# Designing a minibinder for a Lysobacter TonB C-terminal domain

The target is a TonB C-terminal domain-containing protein from Lysobacter.

Target sequence: MPKLYPLHSRPLLALAAALALTASLAACQKQAGEPVIRSTEPVALDTPPPAYPMELGCEDVGGQVVLSVTIGVEGKPTVIRMVRSSKVQQLDDAAVAAVRGWTFRAATRDGKPVPVPIQVPVTFTPPQVRPESCFAYDEEKKNKL

Starting binder: QEKQIQTYKNKYNDVRIIPWLPGEGTREEIEEQLKIYEKLLKEFPNDEDYKKKVEYLKRILKQ

Predicted starting complex, target first:
């Protein structure tokens, strides 16, 4: 009686050490490696504050301005819009004038510069102690009646 | 919670430079955001981020 069972007992079960292929499931976990950073925020390079109009400090005038600013691919403001006015023209103008001169490193997506809008809240606070320069302002105001 | 790009204060003003997150603000501010992103999407029509932001802002404004 010939027997055909060398086939059954060994080598193919060692190939069903495809259990080593179940260890490849652990390799699939490495596909969830480090996330690629797709986007970066703008970085402020030179953003000097607004000039406070000194005559408003002599009148104790303050307020808040909120601007929206689109930072273009060259890192410069390309669109500036008033989101909220202080209701004081000189404060609004001072905020806009400052932002026009600002520079940034542009935001990026996938390593390429992209435009992005930002918000710029500016709170103007008059000084508690009136500057000595207000004396000339007070004298001029009196003479105008 | 907002991350800040730059913040400083001097004797006359407090200035914050912050990311403008989609959907933040009053309805009028959100309408302004939509206009901005619609313009950006026209300039970059294959940008998936701008597409998502436009779609999101439109959805908010319908509520």
């Amino acid at each position: 009686m010939p027997k055909l069972y060398p086939l059954h007992s060994r080598p193919l079960l060692a190939l069903a050490a495809a259990l080593a292929l179940t260890a490849s499931l652990a390799a699939c976990q490495k596909q969830a490696g480090e996330p690629v950073i797709r986007s970066t925020e703008p970085v402020a390079l030179d953003t000097p504050p607004p000039a406070y109009p000194m005559e408003l400090g002599c009148e104790d005038v303050g307020g808040q301005v909120v601007l929206s600013v689109t930072i273009g691919v060259e890192g410069k403001p390309t669109v500036i819009r008033m989101v909220r006015s202080s209701k004081v023209q000189q404060l609004d103008d001072a905020a806009v004038a400052a932002v026009r001169g600002w520079t940034f490193r542009a935001a990026t997506r996938d390593g390429k510069p992209v435009p992005v809008p930002i918000q710029v809240p500016v709170t103007f606070t008059p000084p508690q102690v009136r500057p000595e320069s207000c004396f000339a302002y007070d004298e001029e105001k009196k003479n105008k009646l | 919670q907002e991350k800040q790009i730059q913040t400083y204060k001097n004797k006359y003003n407090d200035v914050r430079i912050i990311p403008w997150l989609p959907g933040e603000g009053t309805r009028e501010e959100i309408e302004e955001q939509l206009k901005i992103y619609e313009k950006l999407l026209k300039e970059f029509p294959n940008d998936e981020d701008y597409k998502k932001k436009v779609e999101y802002l439109k959805r908010i404004l319908k509520q």

All structures and outcomes here come from computer prediction, so real binding may differ.

## Y12W

The binder's loop residue Y12 rests against target Y52, M54 and P127 and shares a backbone hydrogen bond with T125. What does the larger ring of Y12W do?

The variant comes out behind in the prediction. Tryptophan keeps the backbone bond but trades target M54 for P131, so the bigger ring may fit less comfortably.

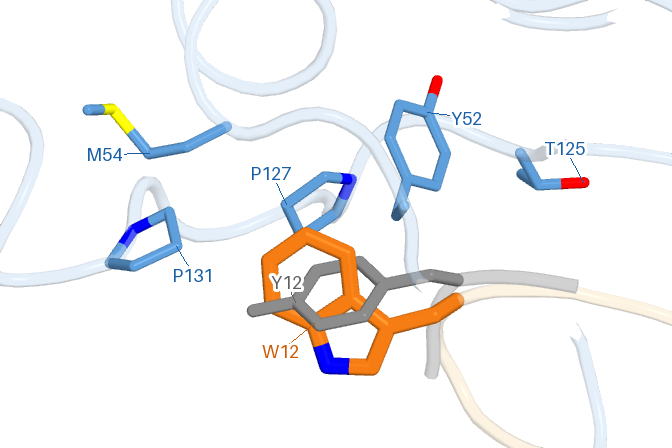
Y12W near target Y52, M54, P127 and P131, with the old side chain gray, the new one orange and target residues blue. These views use one predicted model apiece and draw its polar contacts as dashes; a bond that most other predictions lack is treated as absent in the text.

## Y12P

Can proline, in Y12P, stand in for that same tyrosine and its backbone bond to target T125?

This variant is far inferior by the score. Position 12 loses steady contact and the binder shifts. Proline has neither an aromatic ring nor a backbone NH, so it probably disrupts both packing and pairing.

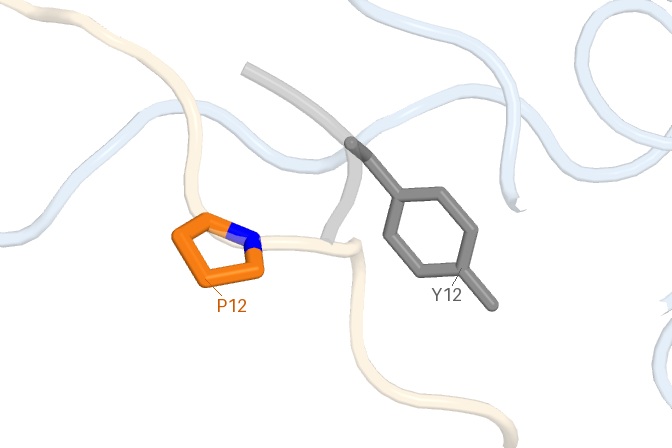
Y12P, with the old binder laid onto the new pose.

## D47W

Binder D47, in the loop between the helices, forms a salt bridge with target R109. How does D47W fare?

It is predicted to diminish binding greatly. Tryptophan lies against R109 but cannot offset its positive charge, a likely cause. Binder Y8 and Y12 also lose contacts.

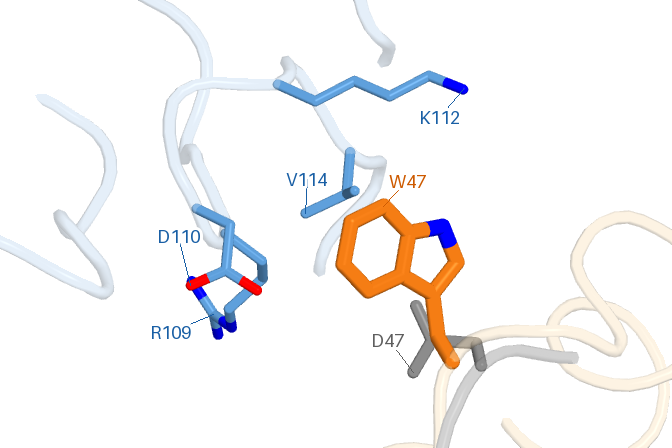
D47W beside target R109, D110, K112 and V114.

## Q6F, Y8F and Y12V

In the binder's first strand, Q6 touches target A44, while Y8 covers T47, P48 and P49 and hydrogen-bonds to the backbone there. Y12 still meets target Y52, M54 and P127. What follows from Q6F, Y8F and Y12V together?

The trio comes out behind in the prediction. Binder F6 only grazes target P42, F8 has no stable partner, and V12 gives up M54. The first strand seems to loosen, though no single mutation can be blamed.

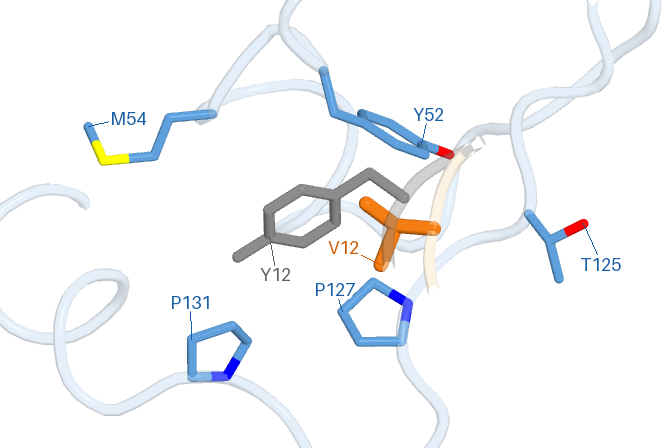
Y12V near target Y52, M54, T125 and P127.

## I18W, W20T and E29S

Binder I18, in the second strand, pairs with the backbone of target Q119 and touches P121. Loop residue W20 covers target S68 and P117 through Q119, and helical E29 touches V83 and forms a salt bridge with R84. Where do I18W, W20T and E29S lead?

Together they are predicted to boost binding, and this variant becomes the working design. Binder W18 retains the pairing and the P121 contact, while S29 loses its salt bridge. T20 gains a backbone pairing with target P117 and hydrogen bonds to the backbone from P117 to Q119. A small polar residue may let the strand pairing extend, but the three contributions cannot be separated.

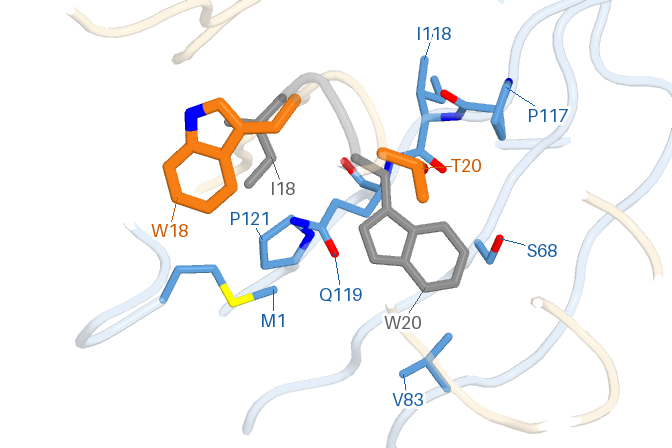
W20T and I18W along target P117, I118, Q119 and P121.

## Y8I

Binder Y8 now touches target T47 and P49 and hydrogen-bonds to the T47 backbone. What happens when Y8I removes the ring and its hydroxyl?

The variant is superior by the score, so Y8I joins the working design. Isoleucine keeps both packing partners without the hydrogen bond, and binder V15 regains a contact with target P50 lost in the previous step. A compact, branched side chain plausibly suits both the strand and this proline-rich surface.

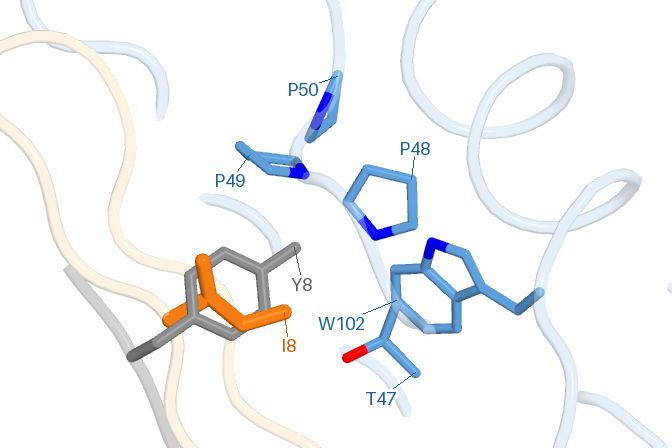
Y8I beside target T47, P48, P49 and P50.

## D14Q, T20Q and E32I

Binder D14 pairs with the backbone of target T123, T20 bonds along P117 to Q119, and helical E32 touches V79 and forms a salt bridge with R81. What is the effect of D14Q, T20Q and E32I?

The prediction puts this variant behind. Binder Q14 keeps its pairing. Q20 reaches target S68 but retains only the backbone pairing among threonine's hydrogen bonds, and I32 touches R81 without a salt bridge. Either polar loss could matter.

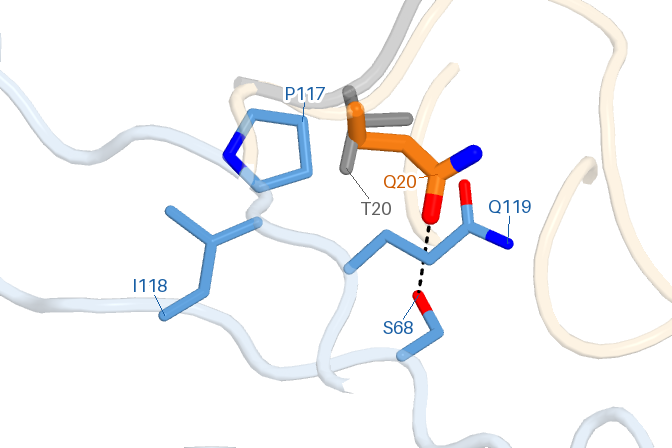
T20Q near target S68, P117, I118 and Q119.

## Y12W, I17L and D47N

Binder Y12 sits on target Y52 and P127, strand residue I17 nestles among T47, W102, F104 and I118, and D47 now bridges R38 and R109. How does the binder respond to Y12W, I17L and D47N?

It falls far behind in the prediction, with no reliable placement on the target. Y12W was already unfavorable alone, and reshaping position 17 or neutralizing position 47 may add to the cost.

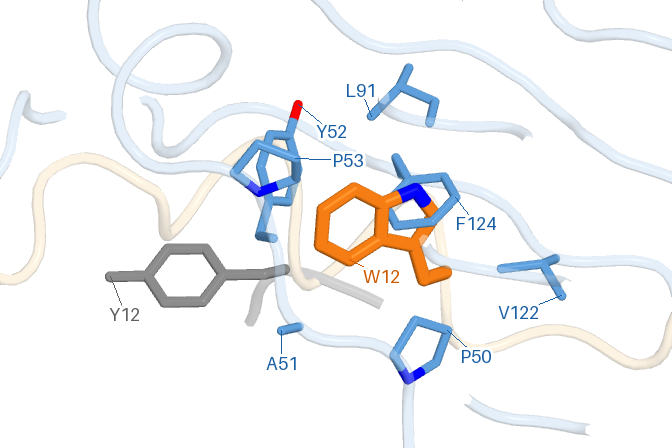
Y12W near target P50, Y52 and F124, with the variant laid onto the earlier pose.

## T26N

Binder T26, in the loop before the first helix, touches target V83. Does T26N make a difference?

The score is essentially level, and T26 stays. Asparagine keeps V83 and adds a hydrogen bond to the target M82 backbone, perhaps only replacing one made with water.

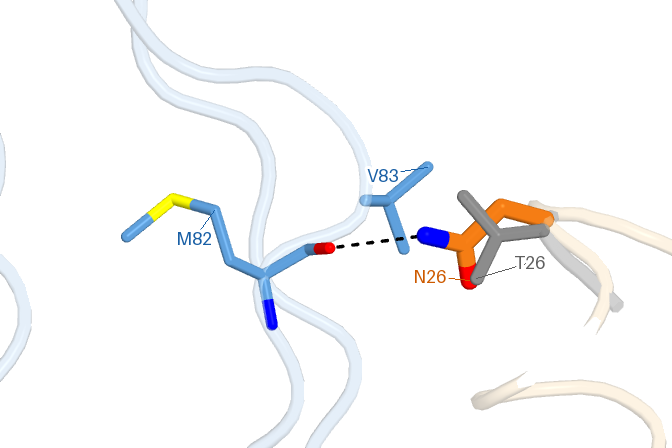
T26N beside target M82 and V83.

## Q6L, D14S and D47E

Binder Q6 touches target A44, D14 pairs with T123, and D47 engages R38 and R109. What do Q6L, D14S and D47E bring?

They are predicted to diminish binding sharply. Binder L6 adds target T47 and S14 keeps its pairing. E47 retains both salt bridges but approaches the negative target D110, while binder E32 loses its bridge to R81. Repulsion may contribute, although it is not tested alone.

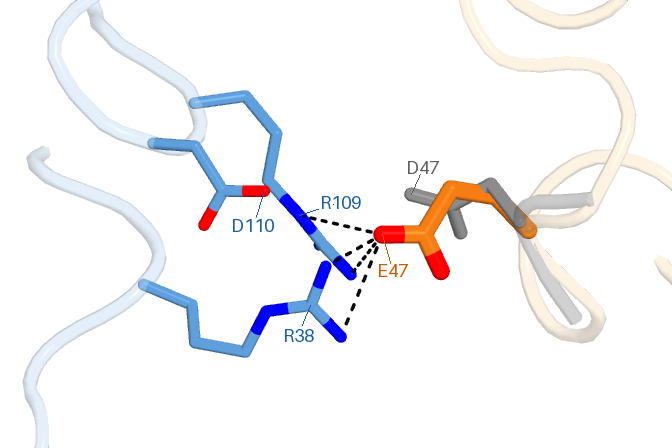
D47E among target R38, R109 and D110.

## I5V, D14F and I36T

Binder I5 touches target P42, D14 pairs with T123, and I36 in the first helix covers T70, P115 and P117. How do I5V, D14F and I36T compare?

The variant is markedly inferior by the score. Binder V5 and F14 make no lasting contact, T36 keeps only target P115, and the Y12 bond to target T125 disappears. Reduced packing and frayed strand pairing could both be responsible.

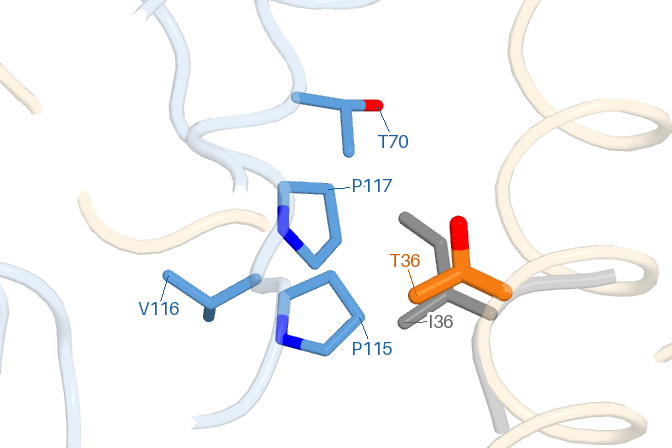
I36T near target T70, P115 and P117.

## F44I

The binder's loop residue F44 lies against target R109, K112 and V114. Does the hydrophobic swap F44I change the picture?

It comes out far behind in the prediction, and the binder can no longer be placed with confidence. A flat ring probably covers the long arginine and lysine side chains in a way isoleucine cannot, and it may also support the binder's fold.

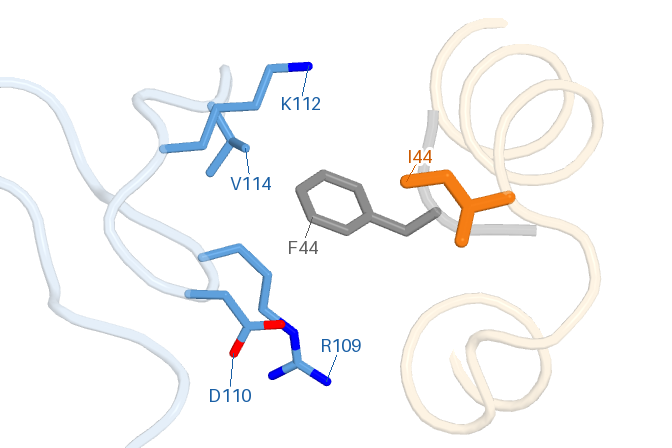
F44I near target R109, K112 and V114, with the variant laid onto the earlier pose.

## I5Q, E43P and Y50F

Binder I5 meets target P42, E43 ends the first helix with a salt bridge to K112, and Y50 in the second helix leans on R109. What comes of I5Q, E43P and Y50F?

A large drop in binding is predicted, and no trustworthy arrangement emerges. Proline removes a charge and may distort the helix, but the other mutations could share the blame.

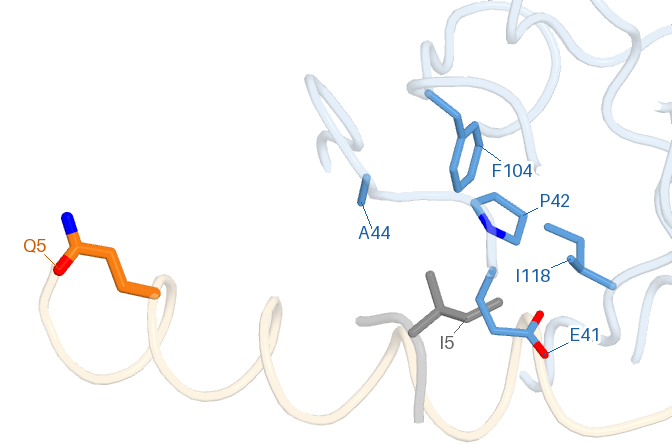
I5Q near target P42, A44 and I118, with the variant laid onto the earlier pose.

## Q6I

Binder Q6 touches only target A44. What does Q6I do on its own?

The variant is inferior by the score. Isoleucine adds target T47, but binder I17 loses that same partner, and binder N13 and R16 lose their links to target P50 and P121. The new contact seems to disturb the second strand.

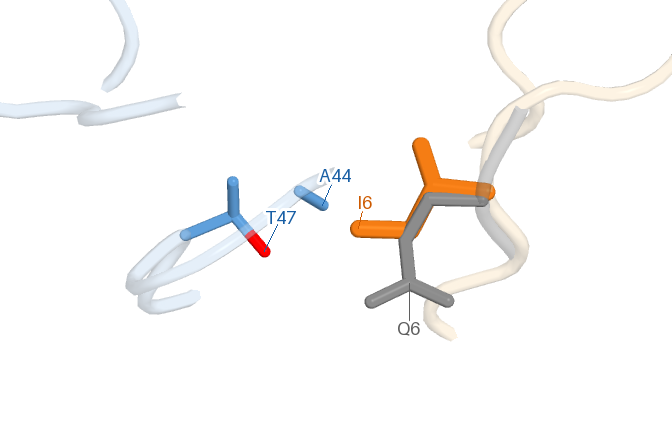
Q6I beside target A44 and T47.

## Y12H

Binder Y12 still touches target Y52 and P127 and bonds to T125. How does the smaller ring of Y12H perform?

Predicted binding is about unchanged, and tyrosine is retained. Histidine preserves all three interactions, suggesting that a single aromatic ring is enough here.

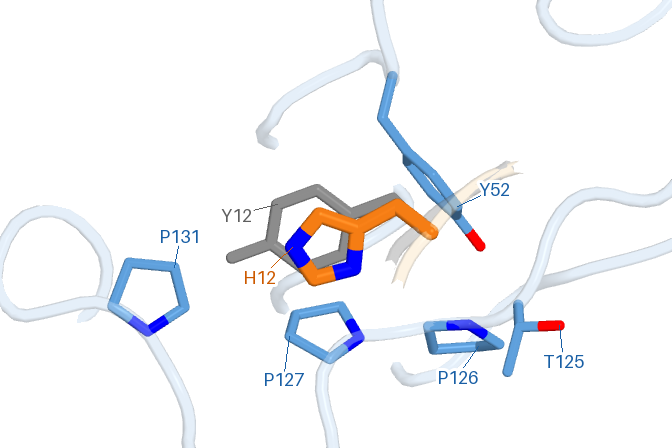
Y12H near target Y52, T125 and P127.

## Y12G, N13L and T20L

Next to Y12 and its contacts with target Y52 and P127, binder N13 hydrogen-bonds to the target P50 backbone. Binder T20 bonds along target P117 to Q119. What results from Y12G, N13L and T20L?

The prediction places this variant far behind. Binder G12 loses steady contact, L13 moves to target W102, and L20 touches V83 and Q119 without hydrogen bonds. The binder shifts, with its R16 now pairing to target Q119, probably because both ends of the strand have lost their anchors.

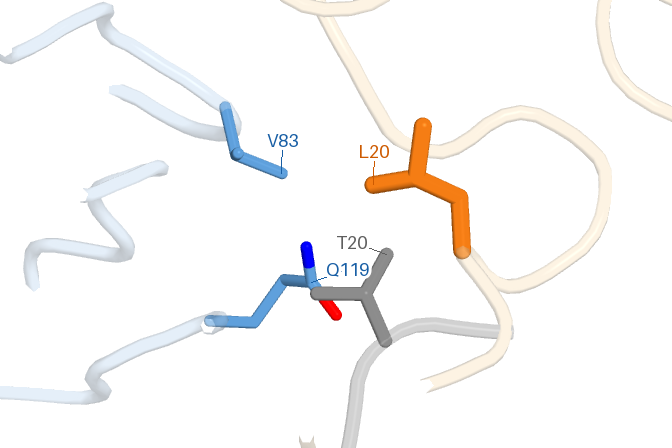
T20L near target V83 and Q119, with the old binder laid onto the new pose.

## What the target wants

The best design carries Y8I, I18W, W20T and E29S. It is far superior to the start by the score, and its interface is predicted with confidence.

Final binder: QEKQIQTIKNKYNDVRIWPTLPGEGTRESIEEQLKIYEKLLKEFPNDEDYKKKVEYLKRILKQ

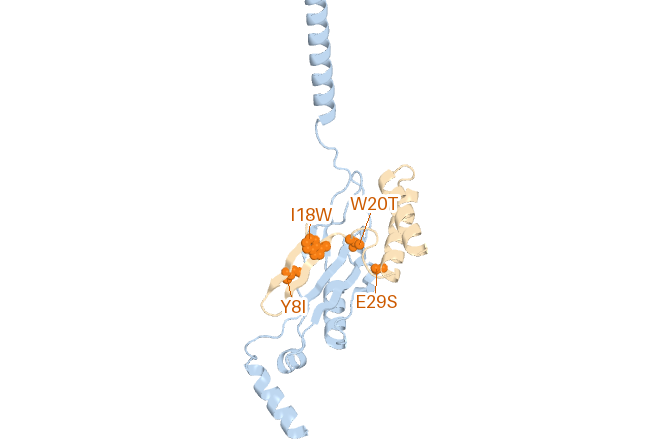
The final complex, with the target pale blue, the binder pale orange and mutated side chains as orange spheres.

The predictions favor a binder whose residues 12 to 20 pair backbone to backbone with target P117 through T125. Hydrophobic binder residues V15 and I17 sit by target W102, with tyrosine or histidine at position 12 and threonine at 20, the latter supported only in combination. In the first strand, isoleucine is favored over tyrosine at 8, and glutamine over isoleucine at 6.

From the helical side, binder I36 and L40 cover target P115 and its neighbors. Aromatic F44 and acidic D47 meet target R109, while binder E32 and E43 complement target R81 and K112.

The predictions argue against proline or tryptophan at binder position 12, isoleucine at 44 and tryptophan at 47. They also caution against stripping hydrogen bonds from the ends of the paired strand, or adding a contact at the expense of existing ones.